User: Which surface of the bacterial phosphate-binding protein does this minibinder cover?
The target sequence is: MYNAFMKSKSLHIFAACLCFLAAGCSKESRDKAALAKSKSIQIKGSDTIVNLVQKWAEDFSLKDDTINIGITGGGSGTGFAALINGTCDIAMSSRSIEEAETKQSEENKIYPFEYKVGLDGLMVIVNPKNTVGELTLAQVRDIFMGTIKNWKELGGPDKKIVILSRESNSGTHMFFKEHVIRKGDKKSKDEFSPRALLMSSSQAIVNEVVQNPNALGYVGIGYMSPELKAIAIAKKKGDKYVSPDIDSVLSDRYPISRPLFLYASSKDNKLVNELIAYSLSDEGQRTVRKLDFVPLRKLDRN
The starting binder is: SKRELLQELLALMDQVMAQLQQVNAELAELDELDDDDDDDDDDDDEIAARRRRLRKRRQKLREMKADIEAVIEEVIAA

Computed backbone of the complex, before any changes:
């Protein structure tokens, strides 16, 4: 099991590791490492929020340039594993901790503290001239997978649907794929339709939807404007259709949303507590909005 | 031990993520050169070839990332 996995893949990785083992281990190096650890935070986890956390860390560190904040992606599960194993101070996550992770954490005598720091919310947008205004999650999925190909299948005009998506390295793309296309199933291999046009930015999706009555795409809620129509979404057939806005995301009524978390291994680390407090401040929450996430509360106009 | 195995897997993940960051930075630099203005046609073959190599390396690194994530999940669940 472990040995079989490591035999074939470890050869190339061990060669890279040997290059790093050549780093000298001096008393001066040990003393610098000890000082850096006393003023350092290691953060690991979700690739979705890594840029948000990097911006928070940059702004937080302006007050003291001796603060070292290391931030590494790898996925929410990697973040939890690092937190549980004591190799990071903060796990950043786009999901709640799972039962198996909690159980392992307790066995390791680590008791993570959960902080909700924002939300991720995506609206499905069409041109205002498109008469379709409501879709279930299943219908949205079927459109983006190419199973539904014409607006007439949804009570709209007899026109081919033009599917707009983000480039595959986009966190927006990954969230929509994971949540809508794959329905939160980690084992799913479902993909976007090969006919989906891959756009380089959310603004590019907005521009095409404004210009093309038959286009459909997804963007963060912060891109709402009078030139767009946001589709109201029902979680299942028979459920209430919910329009995307800050209130519906904050109240957990809008289906294409997820919370964003920081998990701390201890509440006794002053520097960690100050960083988390910064993330929850008005200034920290303005950064949430600037990066196209949903802040925890309504903010003044900036 | 389980802790030692997780530590090794997390160290491997750190190396994969560092290489992904480097590859993504190199690809971003090539995208700026390709989008630059009026002189892009003469270098298209060399830039395109390097972009293909970087994308192939990125794909392999993403596969390694997914494999390491899966093993981490298995170790935690065991």
């Amino acid at each position: 099991m472990y040995n079989a996995f490591m035999k074939s893949k470890s050869l190339h990785i061990f060669a890279a590791c040997l290059c790093f083992l050549a780093a000298g281990c001096s008393k001066e190096s040990r003393d610098k490492a000890a000082l850096a650890k006393s003023k350092s935070i290691q953060i690991k986890g979700s690739d979705t929020i890594v840029n948000l956390v990097q911006k928070w860390a940059e702004d937080f560190s302006l007050k003291d340039d001796t603060i070292n904040i290391g931030i590494t992606g790898g996925g929410s599960g990697t973040g939890f594993a690092a937190l549980i194993n004591g190799t990071c101070d903060i796990a950043m996550s786009s999901r709640s901790i799972e039962e198996a992770e909690t159980k392992q954490s307790e066995e390791n005598k680590i008791y993570p503290f959960e902080y909700k720091v924002g939300l991720d919310g995506l609206m499905v947008i069409v041109n205002p001239k498109n008469t379709v205004g409501e879709l279930t999650l299943a219908q949205v999925r079927d459109i983006f997978m190419g199973t539904i190909k014409n607006w007439k299948e949804l009570g709209g005009p007899d026109k081919k649907i033009v599917i707009l998506s983000r480039e595959s390295n986009s966190g927006t793309h990954m969230f929509f794929k994971e949540h809508v296309i794959r329905k939160g199933d980690k084992k799913s291999k479902d993909e976007f339709s090969p006919r989906a046009l891959l756009m380089s930015s959310s603004q590019a999706i907005v521009n095409e939807v404004v210009q093309n009555p038959n286009a459909l795409g997804y963007v963060g809620i912060g891109y709402m404007s009078p030139e767009l129509k946001a589709i109201a979404i029902a979680k299942k057939k028979g459920d209430k259709y919910v329009s995307p806005d800050i209130d519906s995301v904050l109240s957990d009524r809008y289906p294409i949303s997820r919370p964003l978390f920081l998990y701390a291994s201890s509440k006794d680390n002053k520097l960690v507590n100050e960083l988390i407090a910064y993330s929850l401040s008005d200034e920290g929450q303005r950064t949430v909005r600037k990066l196209d996430f949903v802040p925890l509360r309504k903010l003044d106009r900036n | 031990s389980k802790r030692e195995l997780l530590q090794e897997l997390l160290a491997l993940m750190d190396q994969v993520m560092a290489q992904l960051q480097q590859v993504n930075a190199e690809l971003a630099e090539l995208d700026e050169l390709d989008d630059d203005d009026d002189d892009d046609d003469d270098d298209d073959d060399e830039i395109a070839a390097r972009r293909r190599r970087l994308r192939k390396r990125r794909q392999k690194l993403r596969e390694m990332k997914a494999d390491i994530e899966a093993v981490i999940e298995e170790v935690i669940a065991a």

Advisor: Its two helices cover the target's glycine-rich loop at Gly73 to Gly75 and the following helix through Asn85, bordered by charged residues such as Lys44, Asp47 and Lys186. All structures and effects here are computed from models of the interface, not measured. Each mutant is compared with the parent, the best binder so far.

User: Which direction does binding move with Glu8Gln+Met13Gln+Glu73Asp?

Advisor: Sharply downward, in the prediction, and no reliable pose emerges. In the parent, Met13 packs against the target's Gly74 and Thr78, Glu73 forms a salt bridge with the target's Lys186, and Glu8 has no stable partner. Either contact might be disturbed.

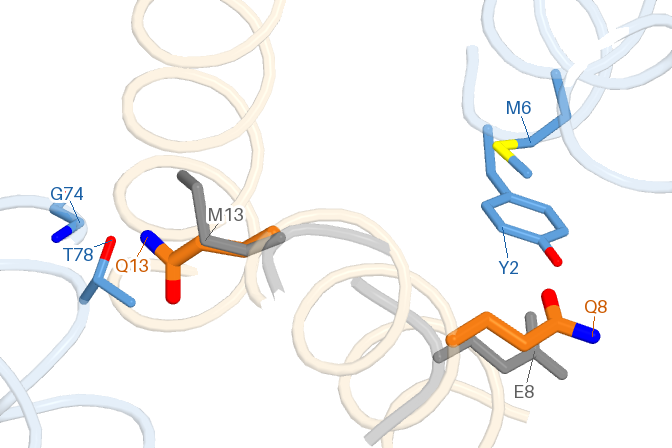
Glu8Gln and Met13Gln overlaid on the parent's pose near target Gly74 and Thr78, with old side chains gray, new ones orange and target residues blue. Here and below, any dashes link polar atoms that lie close in one sampled model; the text follows the consensus of the predictions, so the two can differ.

User: Would you keep the Glu8Ser+Val71Ile mutant or drop it?

Advisor: Drop it; predicted binding suffers badly, with no dependable placement. Neither original residue steadily touches the target, so contacts don't explain this.

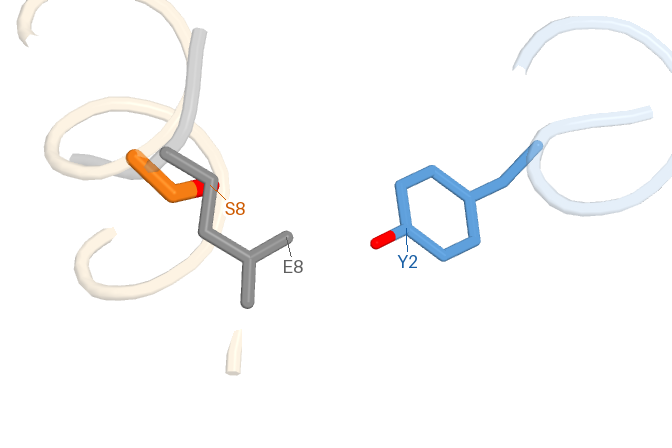
Glu8Ser overlaid on the parent's pose, beside target Tyr2.

User: Tell me whether Leu12Val+Arg62Met affects how the binder binds the target.

Advisor: It seems to: modelled binding weakens greatly and the pose becomes uncertain. The binder's Leu12 rests on the target's Met6, while its Arg62 grazes target Ser168 and Asn169. Valine is shorter and less suited to helices, which may contribute.

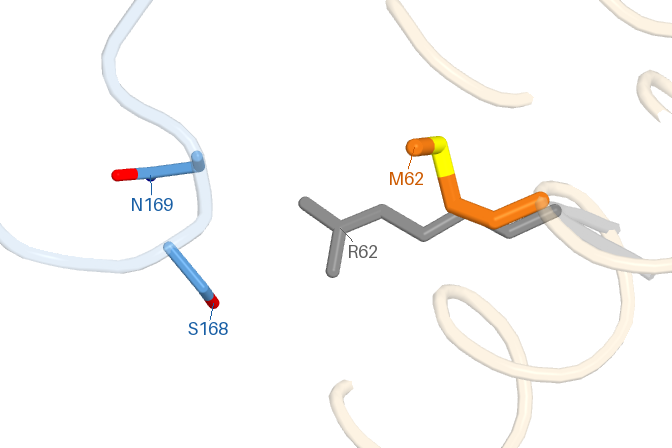
Arg62Met overlaid on the parent's pose, near target Ser168 and Asn169.

User: How does Leu5Phe+Met17Ser alter the way the binder recognises the target?

Advisor: Predicted recognition worsens, leaving no trustworthy pose. The binder's Leu5 has no steady contact, but its Met17 lies along target Thr72, Gly73 and Gly74. Glycines leave their backbone exposed for a long side chain to cover, and serine is probably too short.

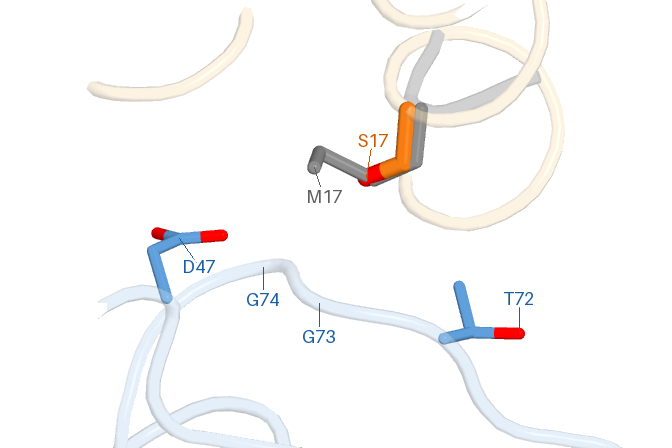
Met17Ser overlaid on the parent's pose, by target Thr72, Gly73 and Gly74.

User: Does binding survive Asp39Gly+Glu69Asp intact?

Advisor: Yes, and it is predicted to improve, so this becomes the parent. The binder's loop position 39 makes no stable contact either way. Its Glu69 brushes target Gly74, Gly75 and Thr78, whereas Asp69 brushes Gly74, Gly77 and Thr78 in a shifted pose. A shorter acid might fit better here, though these light contacts hardly explain the gain.

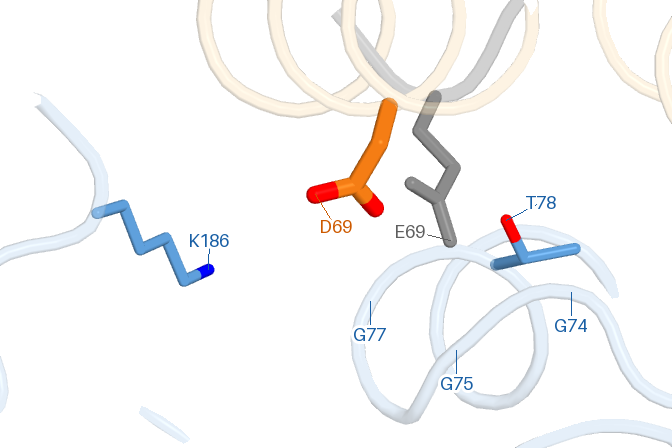
Glu69Asp beside target Gly74, Gly75, Gly77, Thr78 and Lys186.

User: Is Leu12His+Glu63Leu deleterious to binding of the target?

Advisor: Yes, strongly so in the model, which cannot place the binder confidently. Neither residue holds a target contact in the new parent, so the interface offers no explanation.

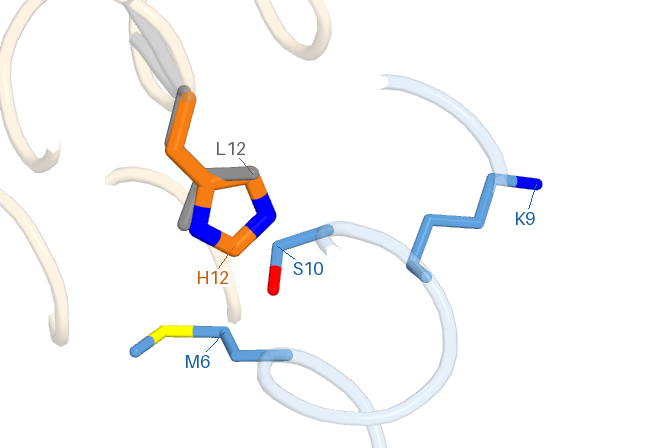
Leu12His overlaid on the parent's pose, near target Met6, Lys9 and Ser10.

User: Which direction does binding move with Leu10His+Glu63Ala+Ile76Leu?

Advisor: Far downward, by prediction, with no settled pose. The binder's Leu10 covers target Thr78, Ala81 and Ala82, and its Ile76 sits against target Ala81, Ala100 and Glu101; its Glu63 lacks a partner. Polar histidine plausibly suits that small nonpolar patch poorly, though it isn't tested alone.

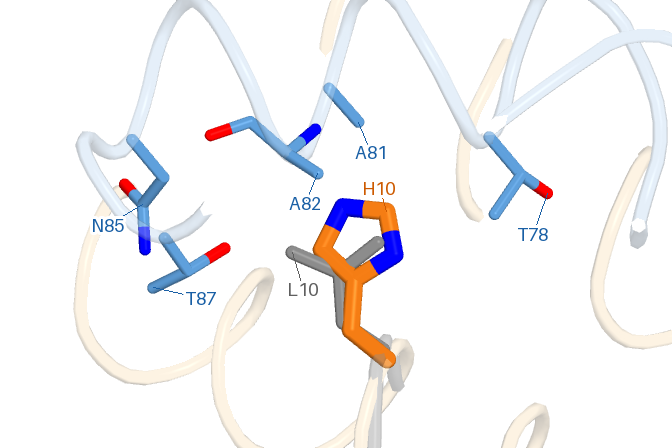
Leu10His overlaid on the parent's pose, facing target Thr78, Ala81 and Ala82.

User: Would you keep the Glu73Leu+Ile76Leu mutant or drop it?

Advisor: Drop it; computed binding falls steeply and the placement is unreliable. Leucine cannot reproduce the salt bridge from the binder's Glu73 to the target's Lys186, although it would remove a like-charge approach to target Glu98. The second substitution changes the shape offered to target Ala81, so either could be responsible.

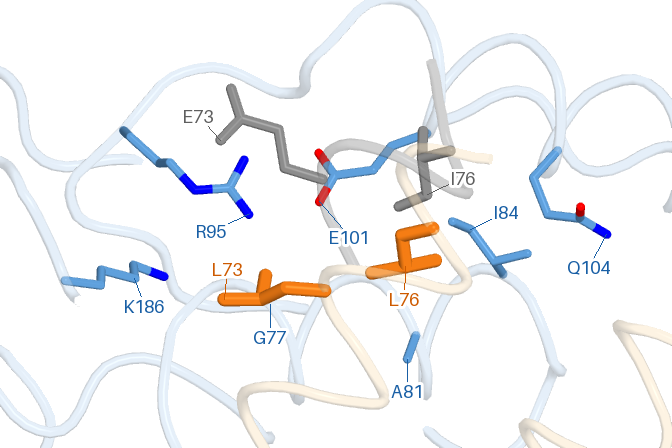
Glu73Leu and Ile76Leu near target Ala81, Arg95, Glu101 and Lys186.

User: Tell me whether Leu12Arg+Arg58Ala+Glu73Asp affects binding.

Advisor: It seems to: predicted binding weakens severely, without a credible pose. The parent's Leu12 has no steady partner and its Arg58 only skims target Asn169. Aspartate keeps the charge at binder position 73 but may not reach target Lys186. However, every mutant replacing Leu12 also fares badly, so the cause remains open.

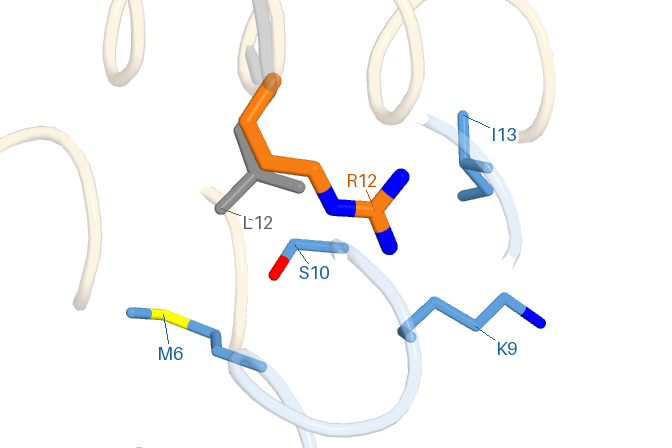
Leu12Arg overlaid on the parent's pose, near target Met6, Lys9, Ser10 and Ile13.

User: How does Lys2Leu+Met64Trp alter recognition of the target?

Advisor: Modelled recognition worsens greatly, and no convincing pose appears. Leucine cannot make the hydrogen bond from the binder's Lys2 to the target's Gln104. The binder's Met64 has no stable contact, but bulky tryptophan might introduce crowding.

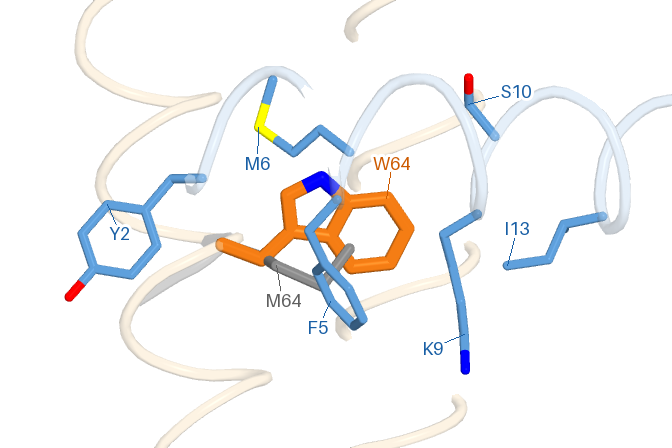
Met64Trp overlaid on the parent's pose, near target Tyr2, Phe5 and Met6.

User: Does binding survive Lys60Thr+Ala77Thr intact?

Advisor: No, it is expected to weaken drastically, with the pose in doubt. The binder's Lys60 has no steady contact and its Ala77 just grazes target Ala100, which explains little. Threonine's branched side chain could destabilise the helix carrying both.

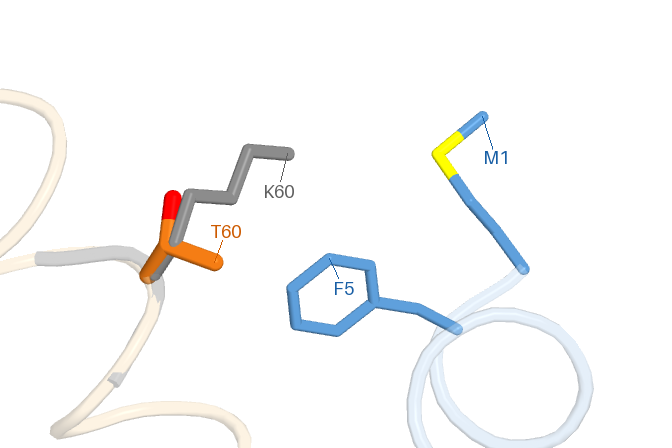
Lys60Thr overlaid on the parent's pose, near target Met1 and Phe5.

User: Is Arg3Lys+Gln7Asn deleterious to binding of the target?

Advisor: No; it is predicted to be advantageous and becomes the parent. Lys3 keeps Arg3's backbone hydrogen bond to the target's Asn85 and also packs against it. Asn7 hydrogen-bonds to that same residue, which Gln7 only brushes, so the shorter amide seems better placed. The binder's Glu8 also gains packing on target Phe14.

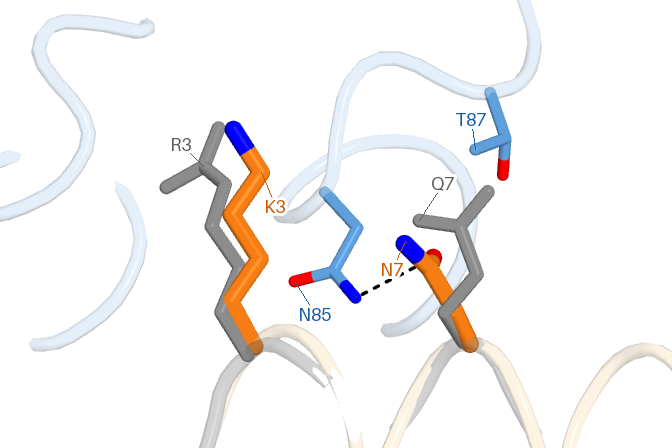
Arg3Lys and Gln7Asn beside target Asn85 and Thr87, with the old binder overlaid on the new pose.

User: Which direction does binding move with Met17Gln+Ala70Leu?

Advisor: Downward, according to the model. The binder's Met17 covers target Gly73 and Gly74, but Gln17 covers only Gly73, and position 70 makes no steady contact either way. The binder's Glu8 also leaves target Phe14. These losses may outweigh gains elsewhere, including a hydrogen bond from binder Asp69 to target Gly77's backbone.

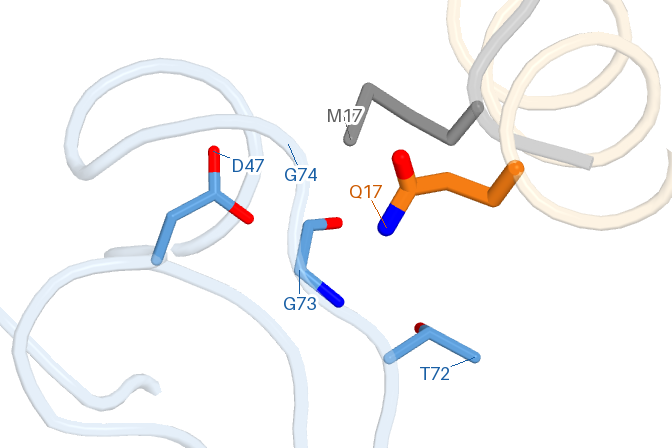
Met17Gln beside target Asp47, Thr72, Gly73 and Gly74.

User: Would you keep the Met13Gln+Glu63His mutant or drop it?

Advisor: Drop it; predicted binding suffers heavily. Binder position 13 trades packing on target Gly74 for packing and a hydrogen bond with target Thr78, while position 63 stays unengaged. The pose shifts, separating binder Leu10 from Thr78 and binder Lys65 from its salt-bridge partner, target Asp47. The new hydrogen bond apparently cannot compensate.

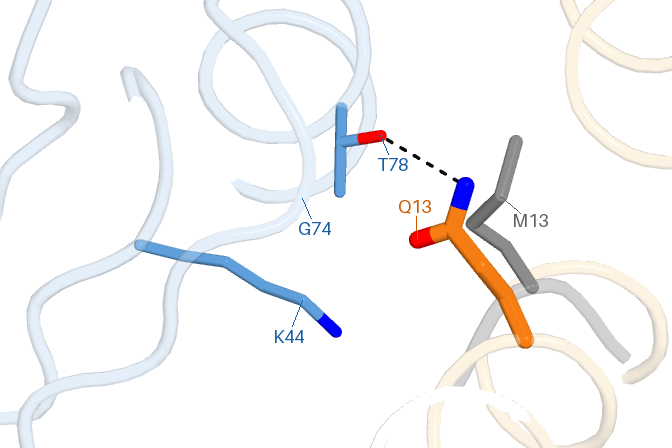
Met13Gln beside target Lys44, Gly74 and Thr78.

User: Tell me whether Arg58Glu+Lys65Ser+Ala66Asp affects binding.

Advisor: It seems to: computed binding improves, making this the parent. Ser65 gives up Lys65's salt bridge to target Asp47 and its packing on target Gly74. The binder's previously unengaged position 66 now puts an acid near Asp47, and its position 58 still only skims target Asn169. Those changes look unhelpful, but binder Asp69 gains packing on target Gly74 and Gly75, and binder Met13 on target Thr78. Removing the long lysine may let the helix settle closer.

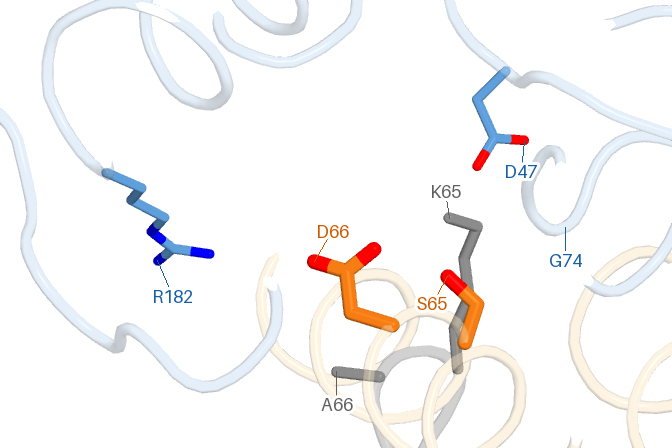
Lys65Ser and Ala66Asp near target Asp47, Gly74 and Arg182.

User: How does Glu73Asn+Val75Glu alter recognition of the target?

Advisor: Predicted recognition worsens considerably. The parent's Glu73 packs on target Gly77 and forms salt bridges with target Arg95 and Lys186; shorter, neutral Asn73 merely brushes them. Binder Asp69 also loses its hydrogen bond to Gly77's backbone. Position 75 has no steady contact either way, so the missing acid is the likelier cause.

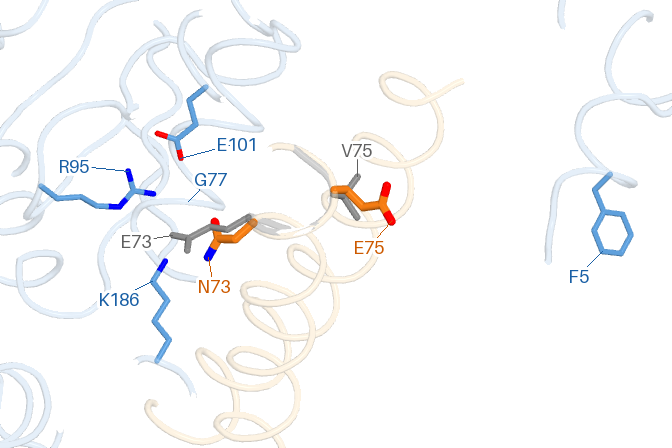
Glu73Asn and Val75Glu with target Phe5, Gly77, Arg95, Glu101 and Lys186.

User: Does binding survive Met13Gln+Met17Gln+Gln59Met intact?

Advisor: Yes, essentially intact in the prediction, so the parent stays. Both new glutamines preserve the methionines' packing. Gln13 adds hydrogen bonds to the target's Thr78 and Gly74 backbone, and Gln17 to its Gly73 backbone. Binder position 59 merely moves from grazing target Glu191 to grazing Ser168. Glutamine's earlier setbacks therefore seem to depend on the parent or the accompanying substitutions.

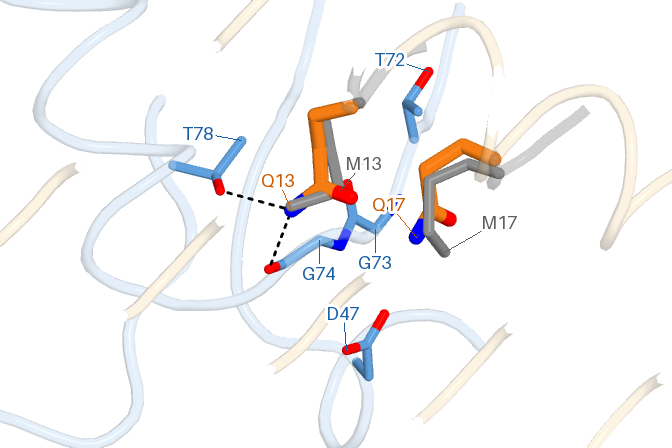
Met13Gln and Met17Gln beside target Thr72, Gly73, Gly74 and Thr78.

User: Which design comes out best overall?

Advisor: The one carrying Arg3Lys+Gln7Asn+Asp39Gly+Arg58Glu+Lys65Ser+Ala66Asp+Glu69Asp, with a confidently modelled interface and far better predicted binding than the start.
Its sequence is: SKKELLNELLALMDQVMAQLQQVNAELAELDELDDDDDGDDDDDDEIAARRRRLRKREQKLREMSDDIDAVIEEVIAA

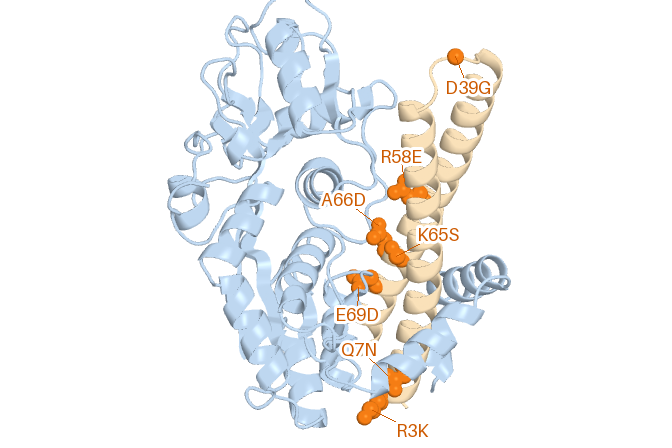
The final complex, with the target pale blue, the binder pale orange and side chains differing from the start as orange spheres.

User: What does this target want from a binder?

Advisor: On the binder's first helix, the predictions favor Lys3 and Asn7 together against target Asn85, with Leu6 packing alongside. Nonpolar Leu10 covers target Thr78, Ala81 and Ala82, and acidic Asp14 pairs with target Lys44. Binder positions 13 and 17 appear to need long side chains over the glycine loop: methionine, or glutamine in the right setting.

On the second helix, they favor a short acid, Asp69, hydrogen-bonding to target Gly77 and Thr78 and pairing with Lys186, and a longer acid, Glu73, reaching target Arg95 and Lys186. Nonpolar Ile72 and Ile76 cover target Thr78 and Ala81 respectively. A salt bridge to target Asp47 appears dispensable.

The models argue against shortening or neutralising the binder's Glu73, putting histidine at 10 or serine at 17, and replacing Leu12 or Ile76. Each warning remains an inference, because those substitutions always come with others.